Interviewer: A lone tryptophan sits on a strand at one end of the site on our target, a bacterial acylphosphatase. The binder is a nanobody, numbered sequentially rather than by an antibody scheme.

Target: MTAADIRTAAEIVVGGRVQGVGYRNFVERKASQLGLTGYVMNLKDGRVRVRVEGGRNVIDEFAREIEKGPPLARVEKVEIMWRPATGRFASFGTRYAEFDP

Starting nanobody: QVQLVESGGGLVQAGGSLRLSCAASGSISSIASRGWYRQAPGKQRELVAAIRYNGRANYADSVKGRFTISRGNAKNTVYLQMNSLSVEDTAVYYCAANRAYWPRFFGSESDVDYWGQGTQVTVSS

Predicted structure:
């Protein structure tokens, strides 16, 4: 049994030079390439929030990628909270608010 | 709420070894890094070693090659194996836990979210 067989979720908050540098597009592309679901959004305080669901090993790989970020980004601080997967996301997308209409 | 409990401190002769343990309980799903700090008499508390949720570890220059931080799975426990101890290693050792990690450098003690109560390590010559 590999960790990729265990469905889970993570709430990730990334701080540093992460807004206005293509970071959300980078995150969305990596999540889609890895088959992960969830969302990425800018926060008012300059941080970026990511909700991601999928296999634990795949999320770990994803986290390593978003630590790097695109060339103009500078990731300084990362918060991670692990949660049970909900299955409520069909794809990975960019969000502009906490609530969907 | 995370609670941290250290164990394993004590008296050891120079050249000897000790293994410190730090058990965590409570809301540990929010912990992104764990670590050990130490405070010698009359000195400021300083970082010794830290380990991220993914197992990557970092060490202070003064302990590289002698100390190893590791993670136990079953007890939510972090260990500090201390080898080749010298009198300069005498201090109170504190377990620490953070909701964040810093890919580019260690955080300072002011960034620590949870502290243990400390365990005394005394190295005699």
């Amino acid at each position: 049994m590999t960790a990729a067989d265990i469905r889970t979720a993570a709430e990730i908050v990334v701080g540093g030079r992460v807004q206005g540098v293509g970071y959300r597009n980078f995150v969305e592309r990596k999540a889609s390439q890895l088959g992960l679901t969830g969302y990425v959004m800018n926060l008012k305080d300059g941080r970026v929030r990511v909700r991601v669901e999928g296999g634990r090993n795949v999320i770990d790989e994803f986290a390593r990628e978003i630590e790097k970020g695109p060339p103009l980004a500078r990731v300084e601080k990362v918060e991670i909270m692990w949660r049970p997967a909900t299955g409520r996301f069909a794809s990975f997308g960019t969000r502009y608010a906490e609530f969907d209409p | 709420q995370v609670q941290l409990v250290e164990s394993g401190g004590g008296l050891v002769q120079a050249g000897g070894s000790l293994r410190l343990s730090c058990a965590a309980s409570g809301s540990i799903s929010s912990i992104a890094s764990r670590g050990w700090y130490r405070q010698a008499p009359g000195k400021q508390r300083e970082l010794v070693a830290a380990i991220r949720y993914n197992g990557r570890a970092n060490y202070a220059d003064s302990v590289k090659g002698r100390f190893t931080i590791s993670r136990g799975n079953a007890k939510n426990t972090v260990y500090l194996q201390m080898n080749s101890l010298s009198v300069e290693d005498t201090a109170v050792y504190y377990c620490a836990a953070n909701r964040a990690y810093w890919p580019r450098f260690f955080g300072s003690e002011s960034d620590v979210d949870y502290w243990g109560q400390g365990t005394q390590v005394t190295v005699s010559s």

Designer: That tryptophan is W82, and the nanobody's three binding loops, CDR1 to CDR3, meet its strand and a neighbouring helix carrying E67. All structures and outcomes here are computed predictions, not measurements.

Interviewer: Does W102Y in the binder's CDR3 help or harm binding?

Designer: Neither, really, as predicted. Both rings rest against the target's K77, so the smaller one seems sufficient. The starting sequence remains the working design.

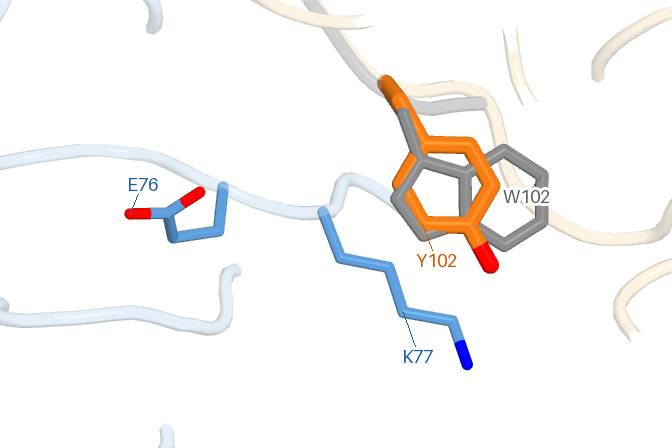
W102Y near E76 and K77, with the old side chain gray, the new one orange and target residues blue. These views use one predicted model apiece and draw its polar contacts as dashes; only those that persist from model to model count as bonds in the text.

Interviewer: True or false: R52K+Y53L+P103N costs some binding.

Designer: True, the predicted loss is large. In CDR2, R52 normally forms a salt bridge with target E67 while Y53 lies against target I80 and W82. In CDR3, P103 touches target E67 and V78. The mutant has no reliable placement, and this comparison cannot divide the blame.

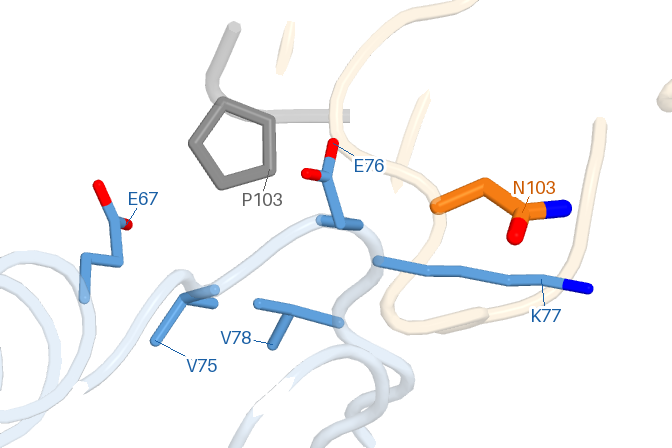
P103N, overlaid on the earlier pose, near target E67 and V78.

Interviewer: Is Y101G a stronger binder or a weaker one?

Designer: Far weaker, by prediction. This CDR3 tyrosine hydrogen-bonds to the target's E67, pairs backbones with V78, and nestles against V78 and I80. Glycine leaves the pose uncertain, plausibly because it removes the ring and loosens the loop.

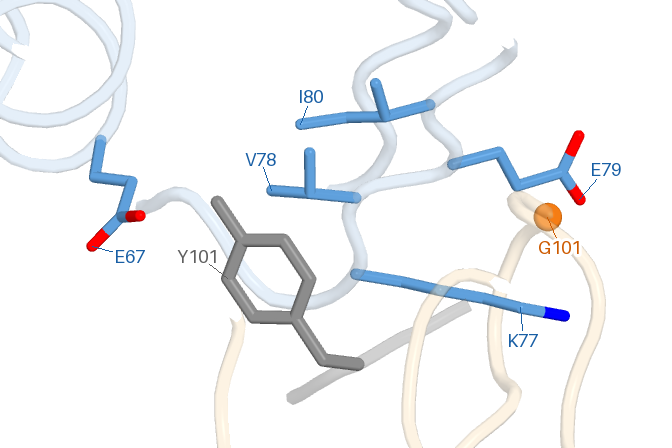
Y101G, overlaid on the earlier pose, near target E67, V78 and I80.

Interviewer: Quick check on S30N+A32R+R56L: gain, loss or wash?

Designer: A large predicted loss. Beforehand, CDR1's S30 leans on target M81, A32 grazes target V78 and I80, and CDR2's R56 brushes target E67. Arginine at 32 might crowd the strand, but with three substitutions and no dependable pose, that is a guess.

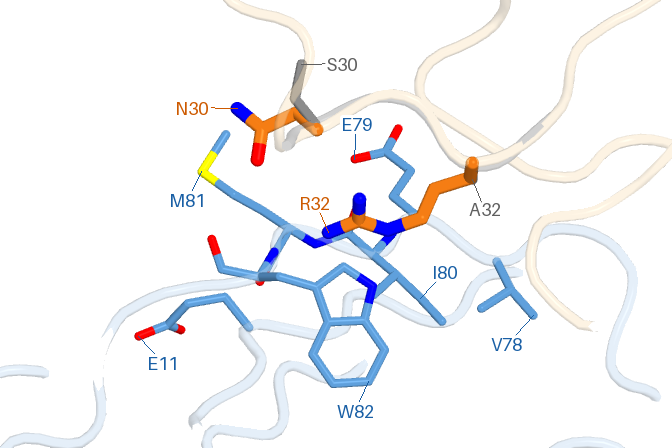
A32R and S30N, overlaid on the earlier pose, near target I80, M81 and W82.

Interviewer: Where does R52T stand relative to the working design?

Designer: Level in predicted binding, so it is not kept. Threonine gives up the salt bridge to target E67 and makes no lasting contact, which suggests that bridge is dispensable.

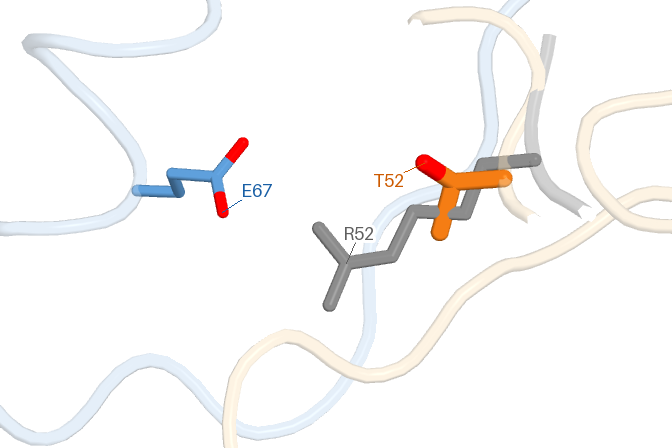
R52T beside target E67.

Interviewer: Suppose I order R99H+Y101I+F105V. Should it bind better or worse?

Designer: Far worse is the expectation, with no trustworthy pose. Among these CDR3 residues, R99 only skims target residues 78 to 80, and F105 target E76. Losing the well-connected Y101 is the likeliest cause, though this mutant does not isolate it.

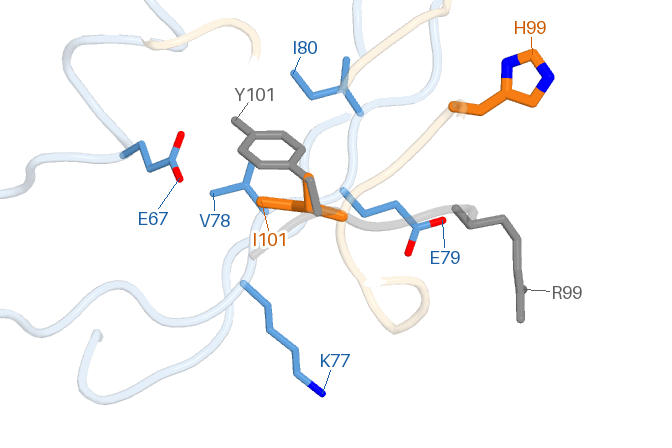
Y101I and R99H near target E67, V78, E79 and I80.

Interviewer: Tell me plainly whether Y101W helps or harms.

Designer: It harms predicted binding, though less than glycine does. Tryptophan retains the hydrogen bonds to target E67 and V78 and the packing, but the binder's Y53 loses contact with target I80. The bulkier ring may disturb its neighbour.

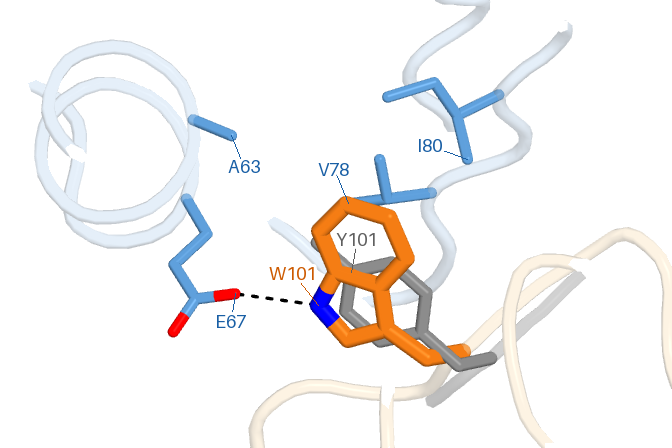
Y101W among target A63, E67, V78 and I80.

Interviewer: True or false: Y101K gives up some binding.

Designer: True, a great deal in the prediction, and the pose becomes unreliable. Lysine could in principle pair with target E67, but a flexible charged chain is probably a poor replacement for a ring over target V78 and I80.

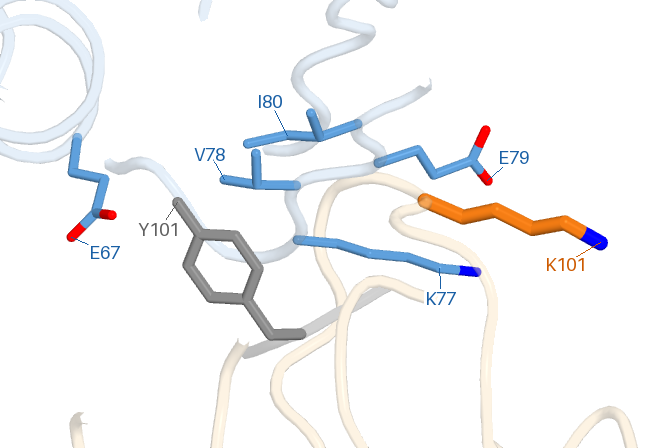
Y101K, overlaid on the earlier pose, near target E67, V78 and I80.

Interviewer: Which describes Y53L alone, stronger or weaker?

Designer: Predicted to be much weaker, with no settled placement. Leucine is hydrophobic but apparently cannot replace tyrosine's broad face against target I80 and W82. This alone could account for the R52K+Y53L+P103N result.

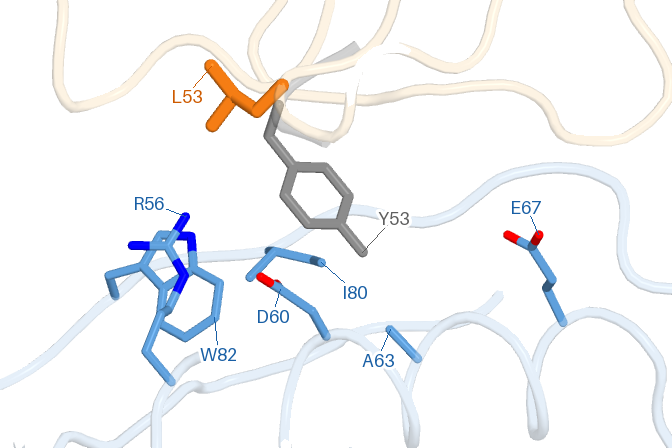
Y53L near target A63, I80 and W82.

Interviewer: And Y101N: gain, loss or wash?

Designer: A large computed loss, leaving the pose in doubt. Asparagine can form hydrogen bonds, but it probably lacks the reach and surface to engage target E67 while covering V78 and I80.

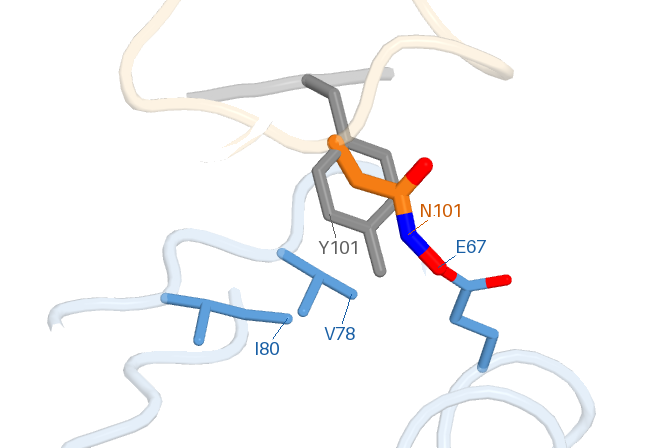
Y101N beside target E67, V78 and I80.

Interviewer: Where does P103V stand?

Designer: Ahead in predicted binding, and it becomes the working design. Proline touches the target's E67 and V78, whereas valine touches E67, V75 and E76 and adds a backbone hydrogen bond with E76. Valine has the backbone NH that proline lacks, which probably lets CDR3 pair further along the strand. The binder's W102 also gains contact with target E76, and R104 hydrogen-bonds to the backbone of target V75.

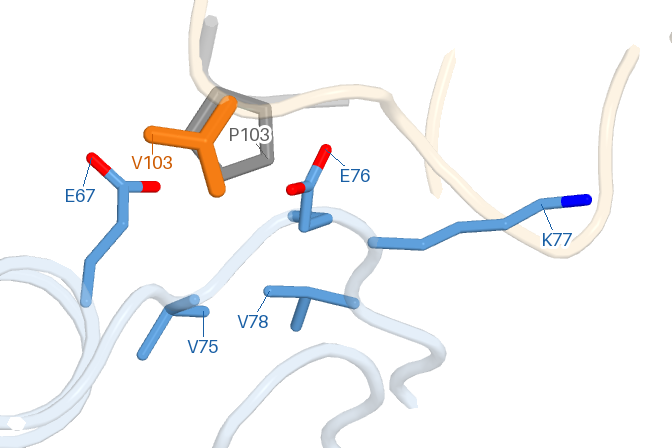
P103V near target E67, V75, E76 and V78.

Interviewer: I'm considering ordering S29G+S30T+Y53M. Better or worse?

Designer: Much worse, by prediction, with no convincing pose. Three contacts are at stake: S29's backbone bond to target W82, S30 against target M81, and Y53 against target I80 and W82. Given Y53L, I suspect the missing ring, but the CDR1 substitutions may contribute.

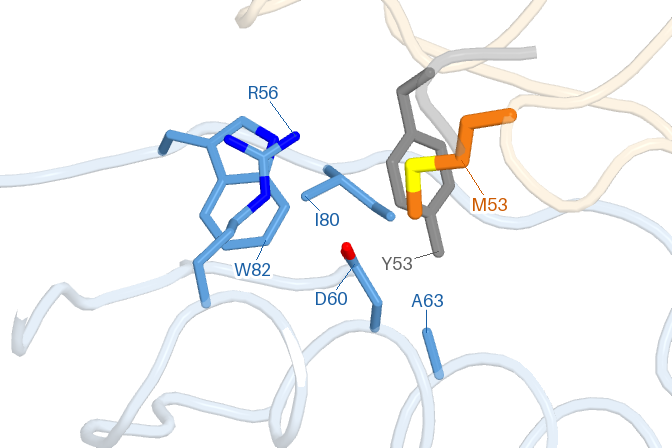
Y53M near target A63, I80 and W82.

Interviewer: Does V103R help or harm?

Designer: It harms predicted binding severely, and the mutant cannot be placed reliably. Target E67 and E76 might seem to invite a positive charge, but arginine is probably too long for the space valine occupies beside them.

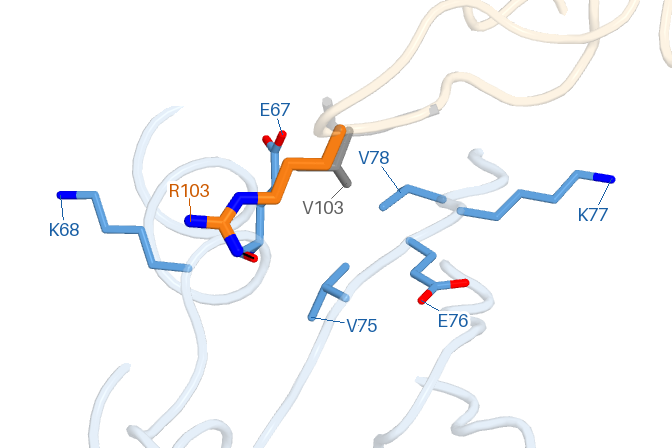
V103R near target E67, V75 and E76.

Interviewer: True or false: S29N+G55D+R56H costs binding.

Designer: False, it gains predicted binding, and all three join the working design. N29 keeps the backbone pairing with target W82 and adds another hydrogen bond to that residue's backbone. Binder positions 55 and 56, in CDR2, make no persistent contact before or after. The added bond is a plausible explanation, but no mutant separates the three.

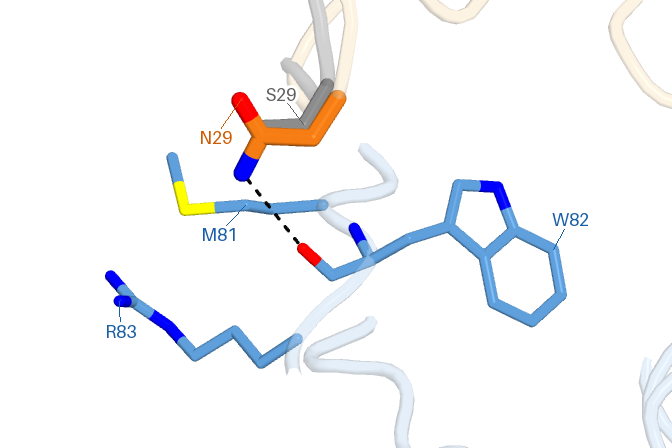
S29N beside target M81, W82 and R83.

Interviewer: With those in place, is V103P stronger or weaker?

Designer: Far weaker, as modelled. Proline returns to touching target E67 and V78, and the backbone bond with target E76 disappears. The binder's W102 loses E76 too, while R104 loses its bond to target V75 and a salt bridge with E76. That supports the strand-pairing explanation.

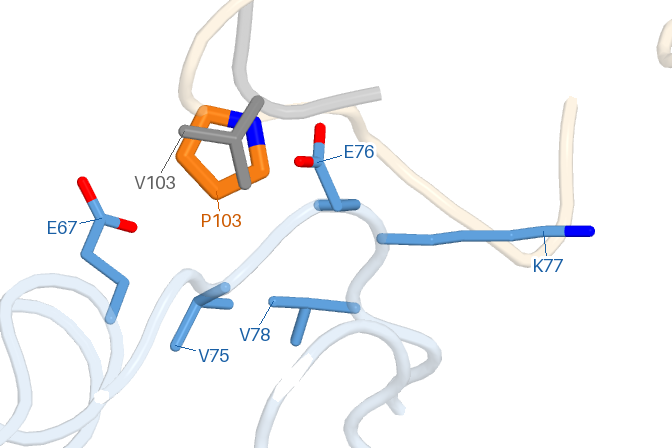
V103P near target E67, V75, E76 and V78.

Interviewer: Quick check on Y53N: gain, loss or wash?

Designer: A large predicted loss, without a credible pose. In the working design, Y53 covers target A63, I80 and W82, a hydrophobic patch that presumably suits a small polar amide poorly.

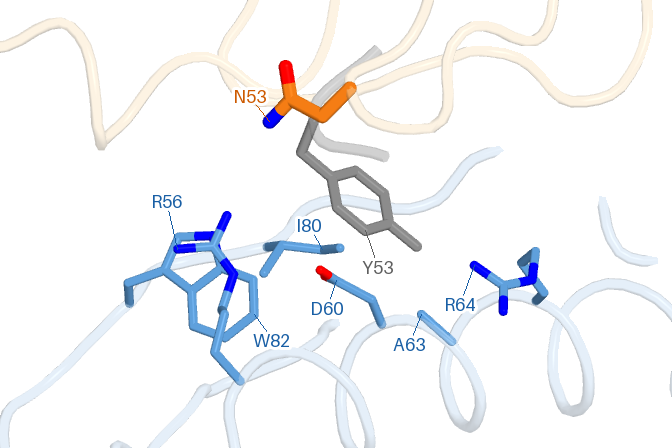
Y53N near target A63, I80 and W82.

Interviewer: Where does F105K stand against the working design?

Designer: Ahead in predicted binding, so it is kept. Neither side chain holds a steady contact from this CDR3 position, and the binder's R104 loses its salt bridge with target E76. The contacts do not explain the gain.

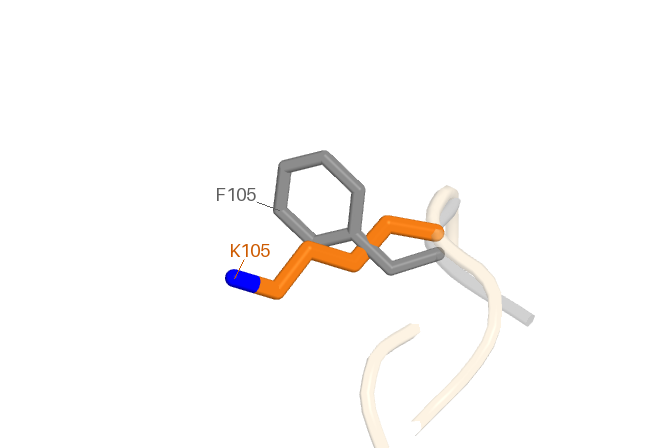
F105K, with no target residue close enough to be drawn.

Interviewer: Which design comes out best overall?

Designer: The one carrying S29N+G55D+R56H+P103V+F105K, which is predicted to bind far better than the start, with a confidently modelled interface.

Its sequence: QVQLVESGGGLVQAGGSLRLSCAASGSINSIASRGWYRQAPGKQRELVAAIRYNDHANYADSVKGRFTISRGNAKNTVYLQMNSLSVEDTAVYYCAANRAYWVRKFGSESDVDYWGQGTQVTVSS

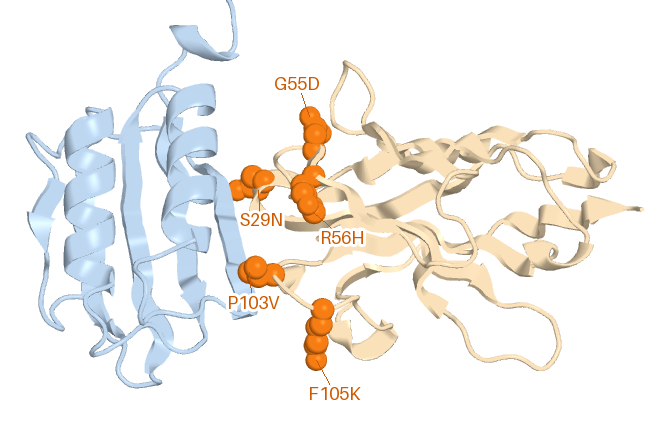
The whole final complex, with the target pale blue, the binder pale orange and side chains that differ from the start as orange spheres.

Interviewer: So what does this target want from a binder?

Designer: The predictions favor backbone pairing along its exposed strand: binder 29 with target W82, 101 with V78, and 103 with E76. They favor tyrosine at 53, over target I80 and W82, and at 101, covering target V78 while reaching E67. At 103 they prefer compact valine, with its backbone NH available. Asparagine at 29 is favored in the company of D55 and H56, and lysine at 105 for reasons that remain unclear.

There is some latitude at binder 102, which accepts either tryptophan or tyrosine, and at 52, where threonine does about as well as arginine. The predictions argue against non-aromatic replacements at 53 or 101, a larger ring at 101, and proline or arginine at 103.